Target (a DUF4258 domain-containing protein from the unclassified Parcubacteria group): MLRIVFSSHALYQMRERNIPRRLVIATLNYPDRTAAQSNQRVRAVKLFKRNKKKYLIVTIYEERANVQKVITVFITSKIKKFLNSL

Starting binder (an 87-residue helical minibinder): MTPEERERLFREFEREFKRMIKEIAGLPPGERREAARELVRFFLEMRRTVPKTPDEQEDVAYALLELGEKNPEAANIFYDELDIAEQ

Predicted structure:
């Protein structure tokens, strides 16, 4: 069974930027783009709409066995920068 | 603190933060851990000292993503040390 856990920093970012846990989980499960950050870590990016505006949620997570640990998360409106850089 | 003083302080922190990121991105493996600890201490001081606007938070996040692209292992160490420091 796959488990998702969050680092203290990821939780801080989610609280400070009002990023719902369900959107972070959706980004992990159904990303629009992924790229290896390192051998251990993956950057996953997903486009969302909020209040008629488009935003990306960007996560970095690591995966071991049946656990995904979210290392950091942020939200951005600079969609072209992140999608073109993949 | 006035809005102008807050913004000026943030830009000073941001400039130094980006300088430190550029330095760590070029470091050999044996020097990365201590530099990452310094970067974590600086990051937490910036966060504690200066409330950031959403755009300013994005600027900081971009700087950290750039570190991850240029030196992934240094970025890994940074986030590991950050997680430890926040416990």
């Amino acid at each position: 069974m796959l488990r998702i856990v969050f680092s203290s920093h990821a939780l801080y970012q989610m609280r400070e930027r009002n990023i719902p846990r369900r959107l972070v989980i959706a980004t992990l499960n159904y990303p629009d783009r992924t790229a290896a950050q390192s051998n251990q870590r993956v950057r996953a990016v997903k486009l969302f709409k909020r209040n008629k505006k488009k935003y990306l949620i960007v996560t970095i997570y690591e995966e071991r066995a049946n656990v995904q640990k979210v290392i950091t998360v942020f939200i951005t409106s600079k969609i072209k920068k992140f999608l073109n850089s993949l | 603190m006035t809005p102008e003083e807050r913004e000026r302080l943030f830009r000073e922190f941001e400039r130094e933060f980006k300088r430190m990121i550029k330095e760590i991105a070029g470091l050999p493996p044996g020097e990365r851990r201590e530099a990452a600890r310094e970067l974590v201490r600086f990051f937490l001081e910036m966060r504690r000292t200066v409330p950031k606007t959403p755009d300013e938070q994005e600027d900081v996040a971009y700087a950290l993503l750039e570190l991850g692209e240029k030196n992934p292992e240094a970025a890994n160490i940074f986030y590991d040390e950050l997680d430890i420091a926040e416990q």

The site on the target combined strands bearing Arg41, Arg43, Lys69, Ile71, Phe74 and Thr76, a helix bearing His9, Tyr12 and Arg17, and a stretch containing Lys78, Lys81 and Phe82. The binder faced it with helices 2, 3 and 4. All structures and outcomes here came from a prediction model, and real binding may differ. Each round modified the incumbent, the best design so far, and was compared with it. Substitutions always refer to the binder.

Round 1 tested Phe43Leu/Arg47Met/Tyr62His/Asn76His. The original residues touched, respectively, target His9, Tyr12, Lys81 and Phe82, and Ser38 and Arg41. The combination was predicted to be very damaging. The model could not place the variant reliably, and with all three contacting helices altered, no single substitution could be blamed.

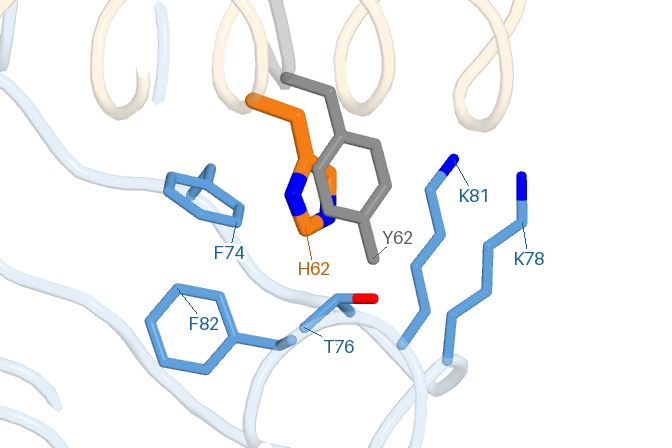
Tyr62His near target Lys81 and Phe82, with the old side chain gray, the new one orange and target residues blue. Dashes in these pictures mark polar contacts in a single prediction; the text counts only contacts that most of the models share.

Round 2 introduced Pro54Ala in helix 3, where the proline grazed target Arg17. The substitution was predicted to be harmless but gave no advantage, so proline stayed. Alanine made the same marginal contact, suggesting that the interface relied little on this side chain.

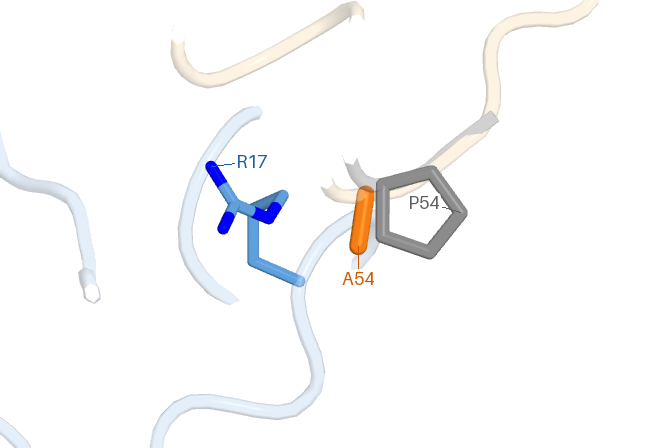
Pro54Ala beside target Arg17.

In round 3, Asn76Phe replaced a helix 4 residue that hydrogen-bonded to target Ser38 and, through its backbone, to target Arg41. The variant was less likely to bind, by the model. It had no dependable pose. A bulky ring unable to form side-chain hydrogen bonds probably suited this polar patch poorly.

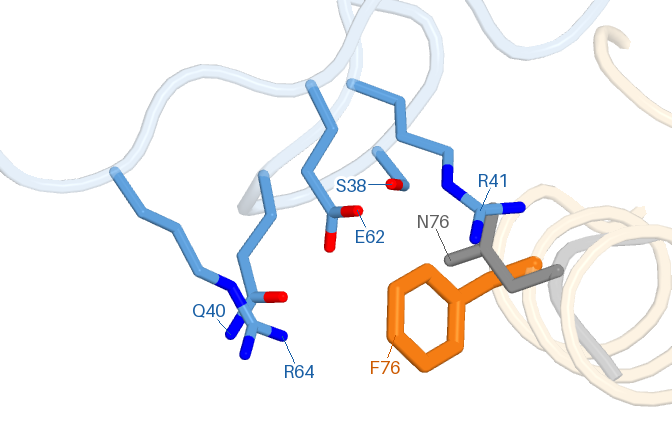
Asn76Phe near target Ser38, Gln40 and Arg41.

Round 4 made Arg47Val in helix 2, where the arginine lay against target Tyr12. The modelled interaction became much weaker. No convincing complex formed, perhaps because short, β-branched valine could neither reach the tyrosine nor supply a polar tip.

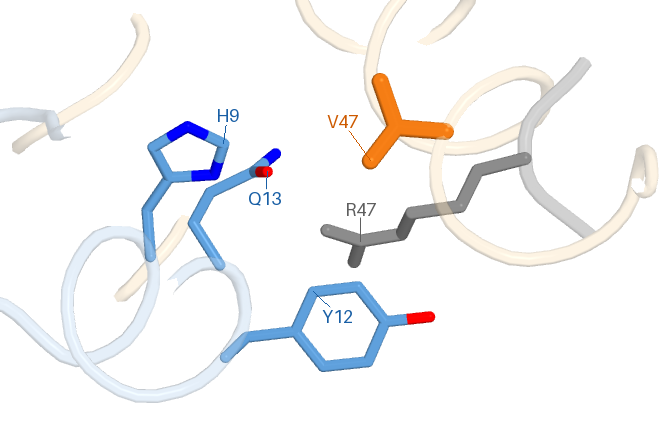
Arg47Val with target His9, Tyr12 and Gln13.

Round 5 combined Arg47Asn/Asp83Lys, altering the contact with target Tyr12 and a helix 4 residue salt-bridged to target Lys69. The pair was predicted to diminish binding sharply. The binder's placement was uncertain. Asparagine may have been too short, and the new lysine may have repelled target Lys69, but these effects were not separated.

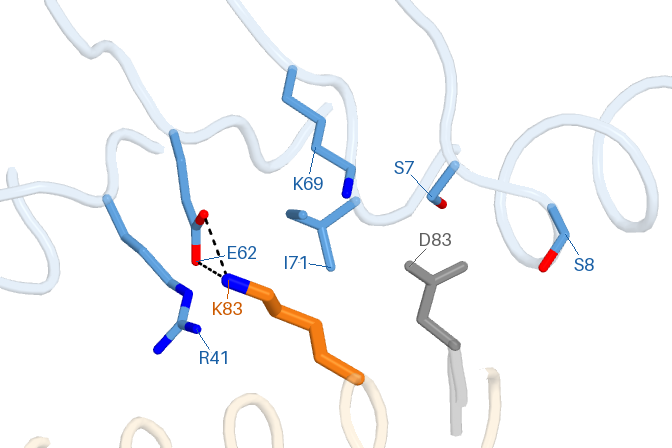
Asp83Lys near target Arg41, Lys69 and Ile71.

Round 6 tested Arg47Met alone, again changing the residue resting on target Tyr12. By the model, this design was far less likely to bind. It could not be positioned with confidence. Because methionine is long and flexible, the result suggested that arginine's charged, hydrogen-bonding guanidinium group mattered beyond mere reach.

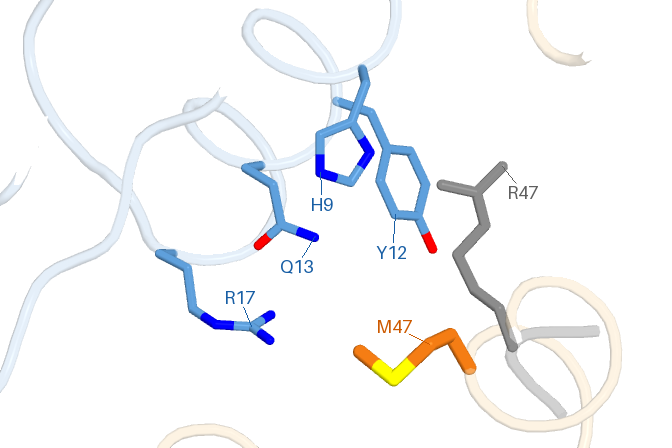
Arg47Met with target His9, Tyr12, Gln13 and Arg17.

In round 7, Tyr62Lys/Tyr79Phe changed a helix 3 tyrosine touching target Lys81 and Phe82 and a helix 4 tyrosine touching target Ile71 and Thr72. The predicted effect was strongly harmful. No reliable pose emerged. A lysine facing the target's own lysines was a plausible cause, although loss of the Tyr79 hydroxyl may have contributed.

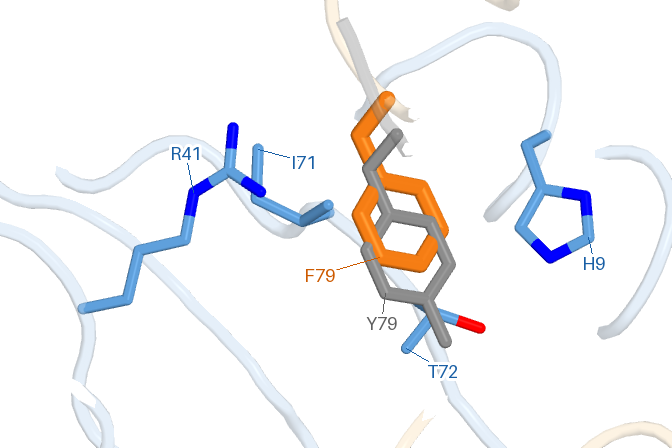
Tyr79Phe near target His9, Ile71 and Thr72.

Round 8 introduced Phe43Leu/Arg47Leu at the helix 2 residues that met target His9 and Tyr12. The modelled interaction weakened greatly. The model settled on no clear arrangement. The outcome resembled the other Arg47 replacements, so it revealed little about Phe43 itself.

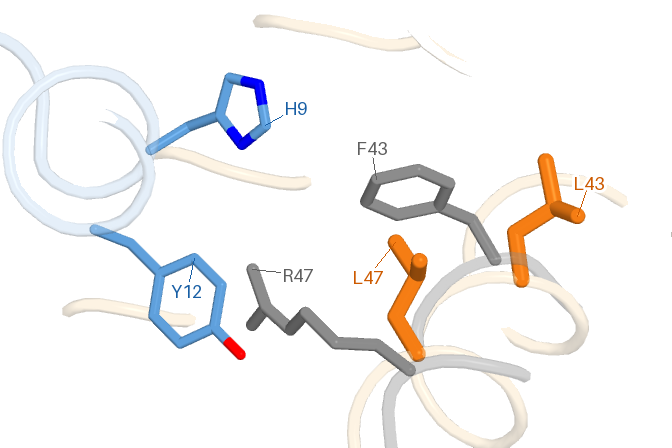
Phe43Leu/Arg47Leu laid onto the incumbent's pose, beside target His9 and Tyr12.

Round 9 made Gln57Glu/Glu58Lys in helix 3. Gln57 hydrogen-bonded to target Arg17, while Glu58 hydrogen-bonded to target Thr76 and the Ser77 backbone and formed a salt bridge with target Lys78. The pair was predicted to be damaging. The pose was unreliable, possibly because lysine at 58 could not accept those hydrogen bonds and put like charges together.

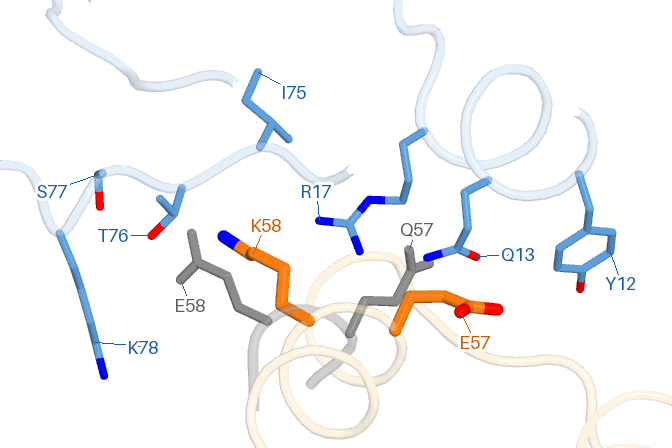
Gln57Glu/Glu58Lys near target Arg17, Thr76, Ser77 and Lys78.

Round 10 tested Glu58Arg/Asp59Leu, replacing that same glutamate and a neighbour that only brushed target Lys78. The model rated binding much less likely. Again it found no trustworthy complex. Removing two acids and adding a base beside target Lys78 probably created an electrostatic mismatch.

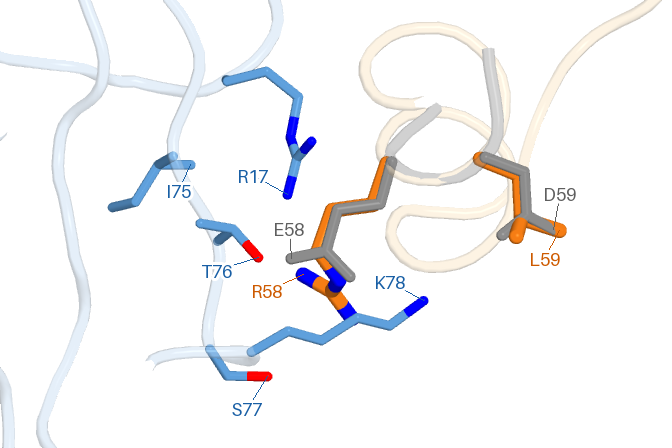
Glu58Arg/Asp59Leu laid onto the incumbent's pose, near target Thr76, Ser77 and Lys78.

In round 11, Gln57His changed only the glutamine bonded to target Arg17. It was predicted to boost binding greatly and became the incumbent. The histidine packed against target Glu16 and Arg17. Elsewhere, binder Tyr62 gained a hydrogen bond to the target Phe82 backbone, and binder Glu58 lost its salt bridge to target Lys78. The flat ring may have seated helix 3 better, though these contacts did not fully explain so large a gain.

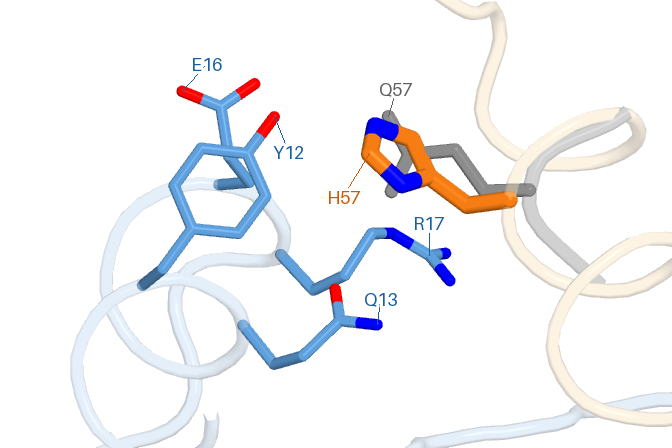
Gln57His with target Tyr12, Gln13, Glu16 and Arg17.

Round 12 combined Pro54Ala/Tyr62Phe/Asn76Gln/Asp83Lys. Pro54 grazed target Arg17, and Tyr62 packed around target Phe82, hydrogen-bonding to its backbone and to target Thr76. Asn76 bonded to target Ser38 and Arg41, and Asp83 paired with target Lys69. The modelled interaction was far weaker. The binder adopted a different pose, with Phe62 against target Lys53 and Tyr55 and Gln76 making no lasting contact. Losing several polar anchors together probably dislodged it.

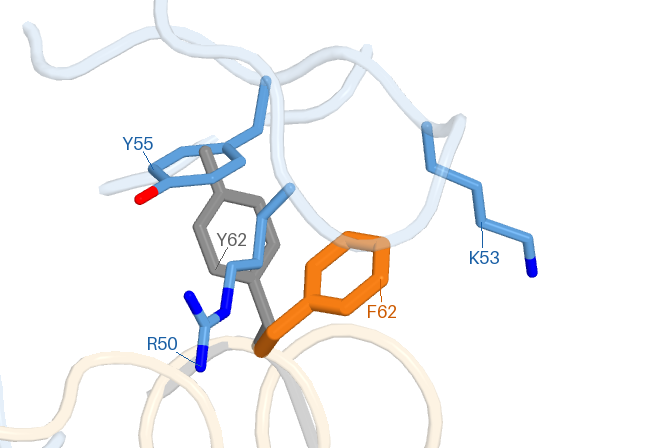
Tyr62Phe near target Arg50, Lys53 and Tyr55, with the old binder laid onto the new pose.

Round 13 introduced Tyr62Trp/Glu73Tyr/Asn76Trp/Asp83Trp. Glu73 lay at the fringe, near target Ser38, while the others made the polar contacts just described. The set was predicted to be highly damaging. No credible pose remained. The large rings probably crowded the interface while removing its hydrogen bonds and the ion pair with target Lys69.

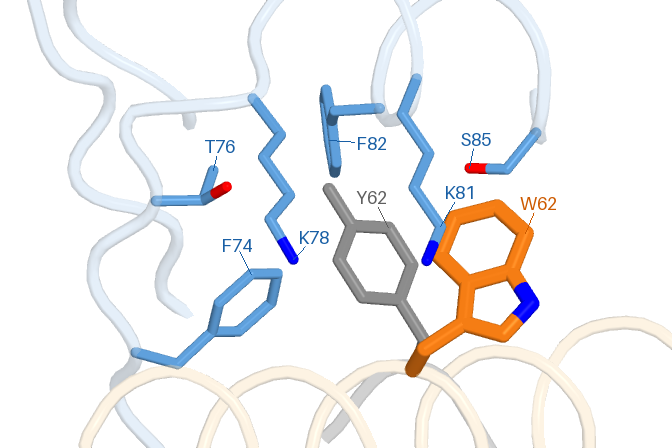
Tyr62Trp laid onto the incumbent's pose, among target Phe74, Thr76, Lys81 and Phe82.

Round 14 made Ala61Asp/Tyr62Asp/Glu69Ile/Ala75Phe. Ala61 touched target Phe74, Tyr62 lay between target Thr76 and Phe82, Glu69 formed a salt bridge with target Arg43, and Ala75 skimmed target Arg41. The combination was predicted to be advantageous and was carried forward.

Asp61 formed a salt bridge with target Arg17 and a hydrogen bond with target Gln13. Asp62 kept the bond to target Thr76 and paired with target Lys78. Ile69 packed against target Phe82 and Ser85, and Phe75 against target Gln37, Ile60 and Phe74. Binder Arg47 also gained a hydrogen bond to target His9. The set apparently matched acids to basic residues and nonpolar groups to exposed hydrophobic surface, although individual contributions were unresolved.

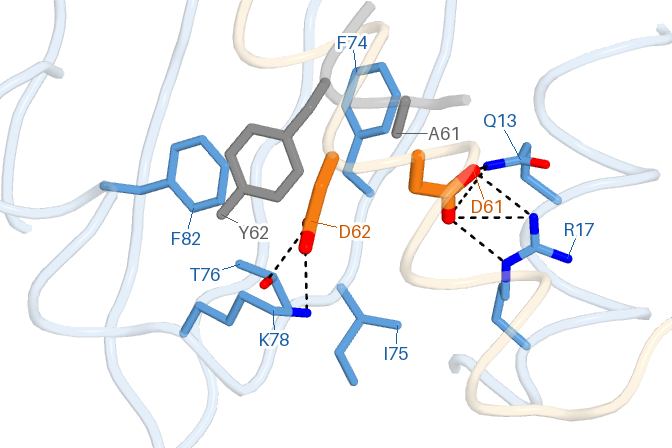
Ala61Asp/Tyr62Asp near target Gln13, Arg17, Thr76 and Lys78.

Round 15 tested His57Tyr/Asp62Glu/Glu66Asp/Tyr79Phe. His57 hydrogen-bonded to target Arg17, Asp62 and Glu66 paired with target Lys78 and Lys81, and Tyr79 touched target His9, Ile71, Thr72 and Phe74. Predicted binding diminished, and the incumbent stood. Glu62 preserved the aspartate's contacts, but Tyr57 lost the hydrogen bond, the shorter Asp66 lost the salt bridge, and Phe79 no longer met target Phe74. Binder Glu58 and Asp61 also lost hydrogen bonds, suggesting that conservative changes had together loosened the fit.

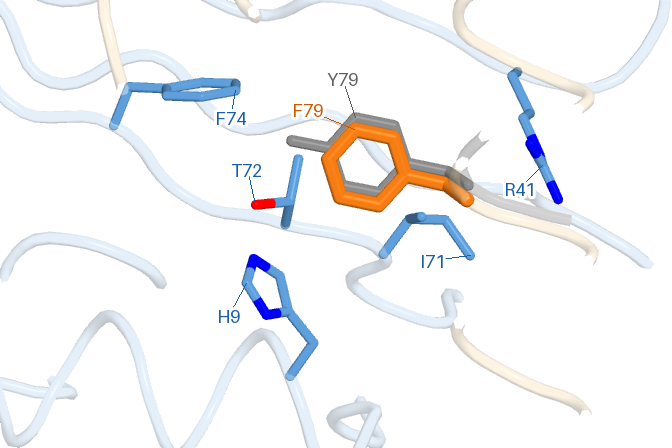
Tyr79Phe with target His9, Ile71, Thr72 and Phe74.

In round 16, Leu44Arg/Asp59Glu changed a helix 2 residue with no persistent target contact and a helix 3 residue at the edge of target Lys78. The modelled interaction grew stronger, and both substitutions were kept. Neither new residue held a contact, and binder Glu66 and Glu86 lost packing against target Lys81 and His9, respectively. The contacts did not account for the improvement.

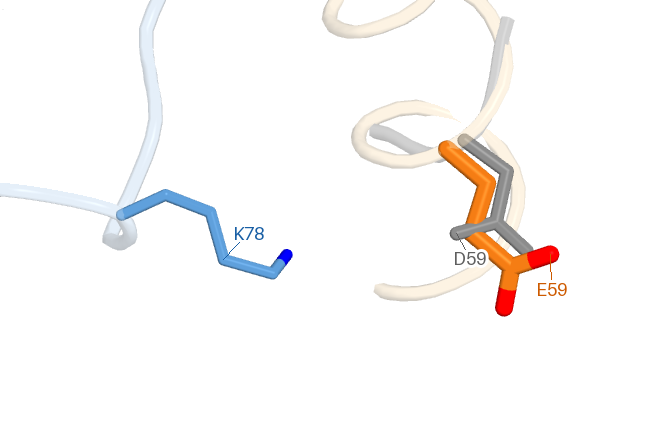
Asp59Glu near target Lys78.

The round 16 design was the best overall and, by the model, far more likely to bind than the starting design, with a confidently predicted interface. It carried Leu44Arg/Gln57His/Asp59Glu/Ala61Asp/Tyr62Asp/Glu69Ile/Ala75Phe.

Final binder: MTPEERERLFREFEREFKRMIKEIAGLPPGERREAARELVRFFREMRRTVPKTPDEHEEVDDALLELGIKNPEAFNIFYDELDIAEQ

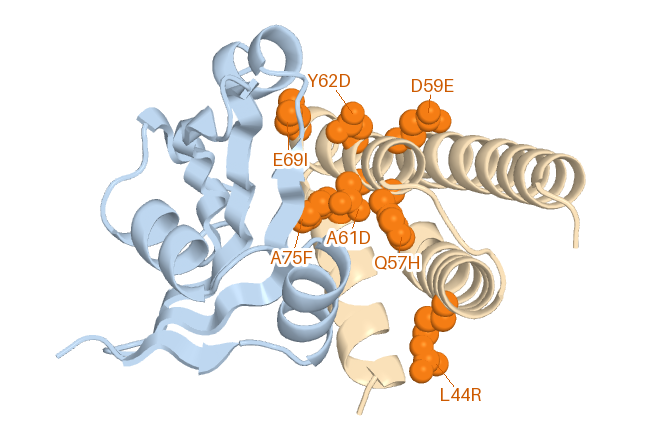
The final complex, with the target pale blue, the binder pale orange and side chains that differ from the start as orange spheres.

Overall, the predictions favored a binder with acidic residues surrounding a nonpolar centre. Binder Asp61, Glu58 and Asp62, Glu66, Asp80 and Asp83 paired with target Arg17, Lys78, Lys81, Arg41 and Lys69, respectively. Hydrophobic side chains at binder positions 64, 65, 69 and 75 covered target Phe74, Phe82 and their neighbours, while Phe43 and Tyr79 lay against target His9. Single substitutions gave the clearest preferences: arginine at 47 beside target His9 and Tyr12, histidine at 57 against target Arg17, and small, polar asparagine at 76 by target Arg41.

The predictions disfavored uncharged replacements for Arg47 and a bulky ring at 76. On the weaker evidence of combined substitutions, they also argued against positive charge at 58, 62 or 83 and against shortening the acid at 66.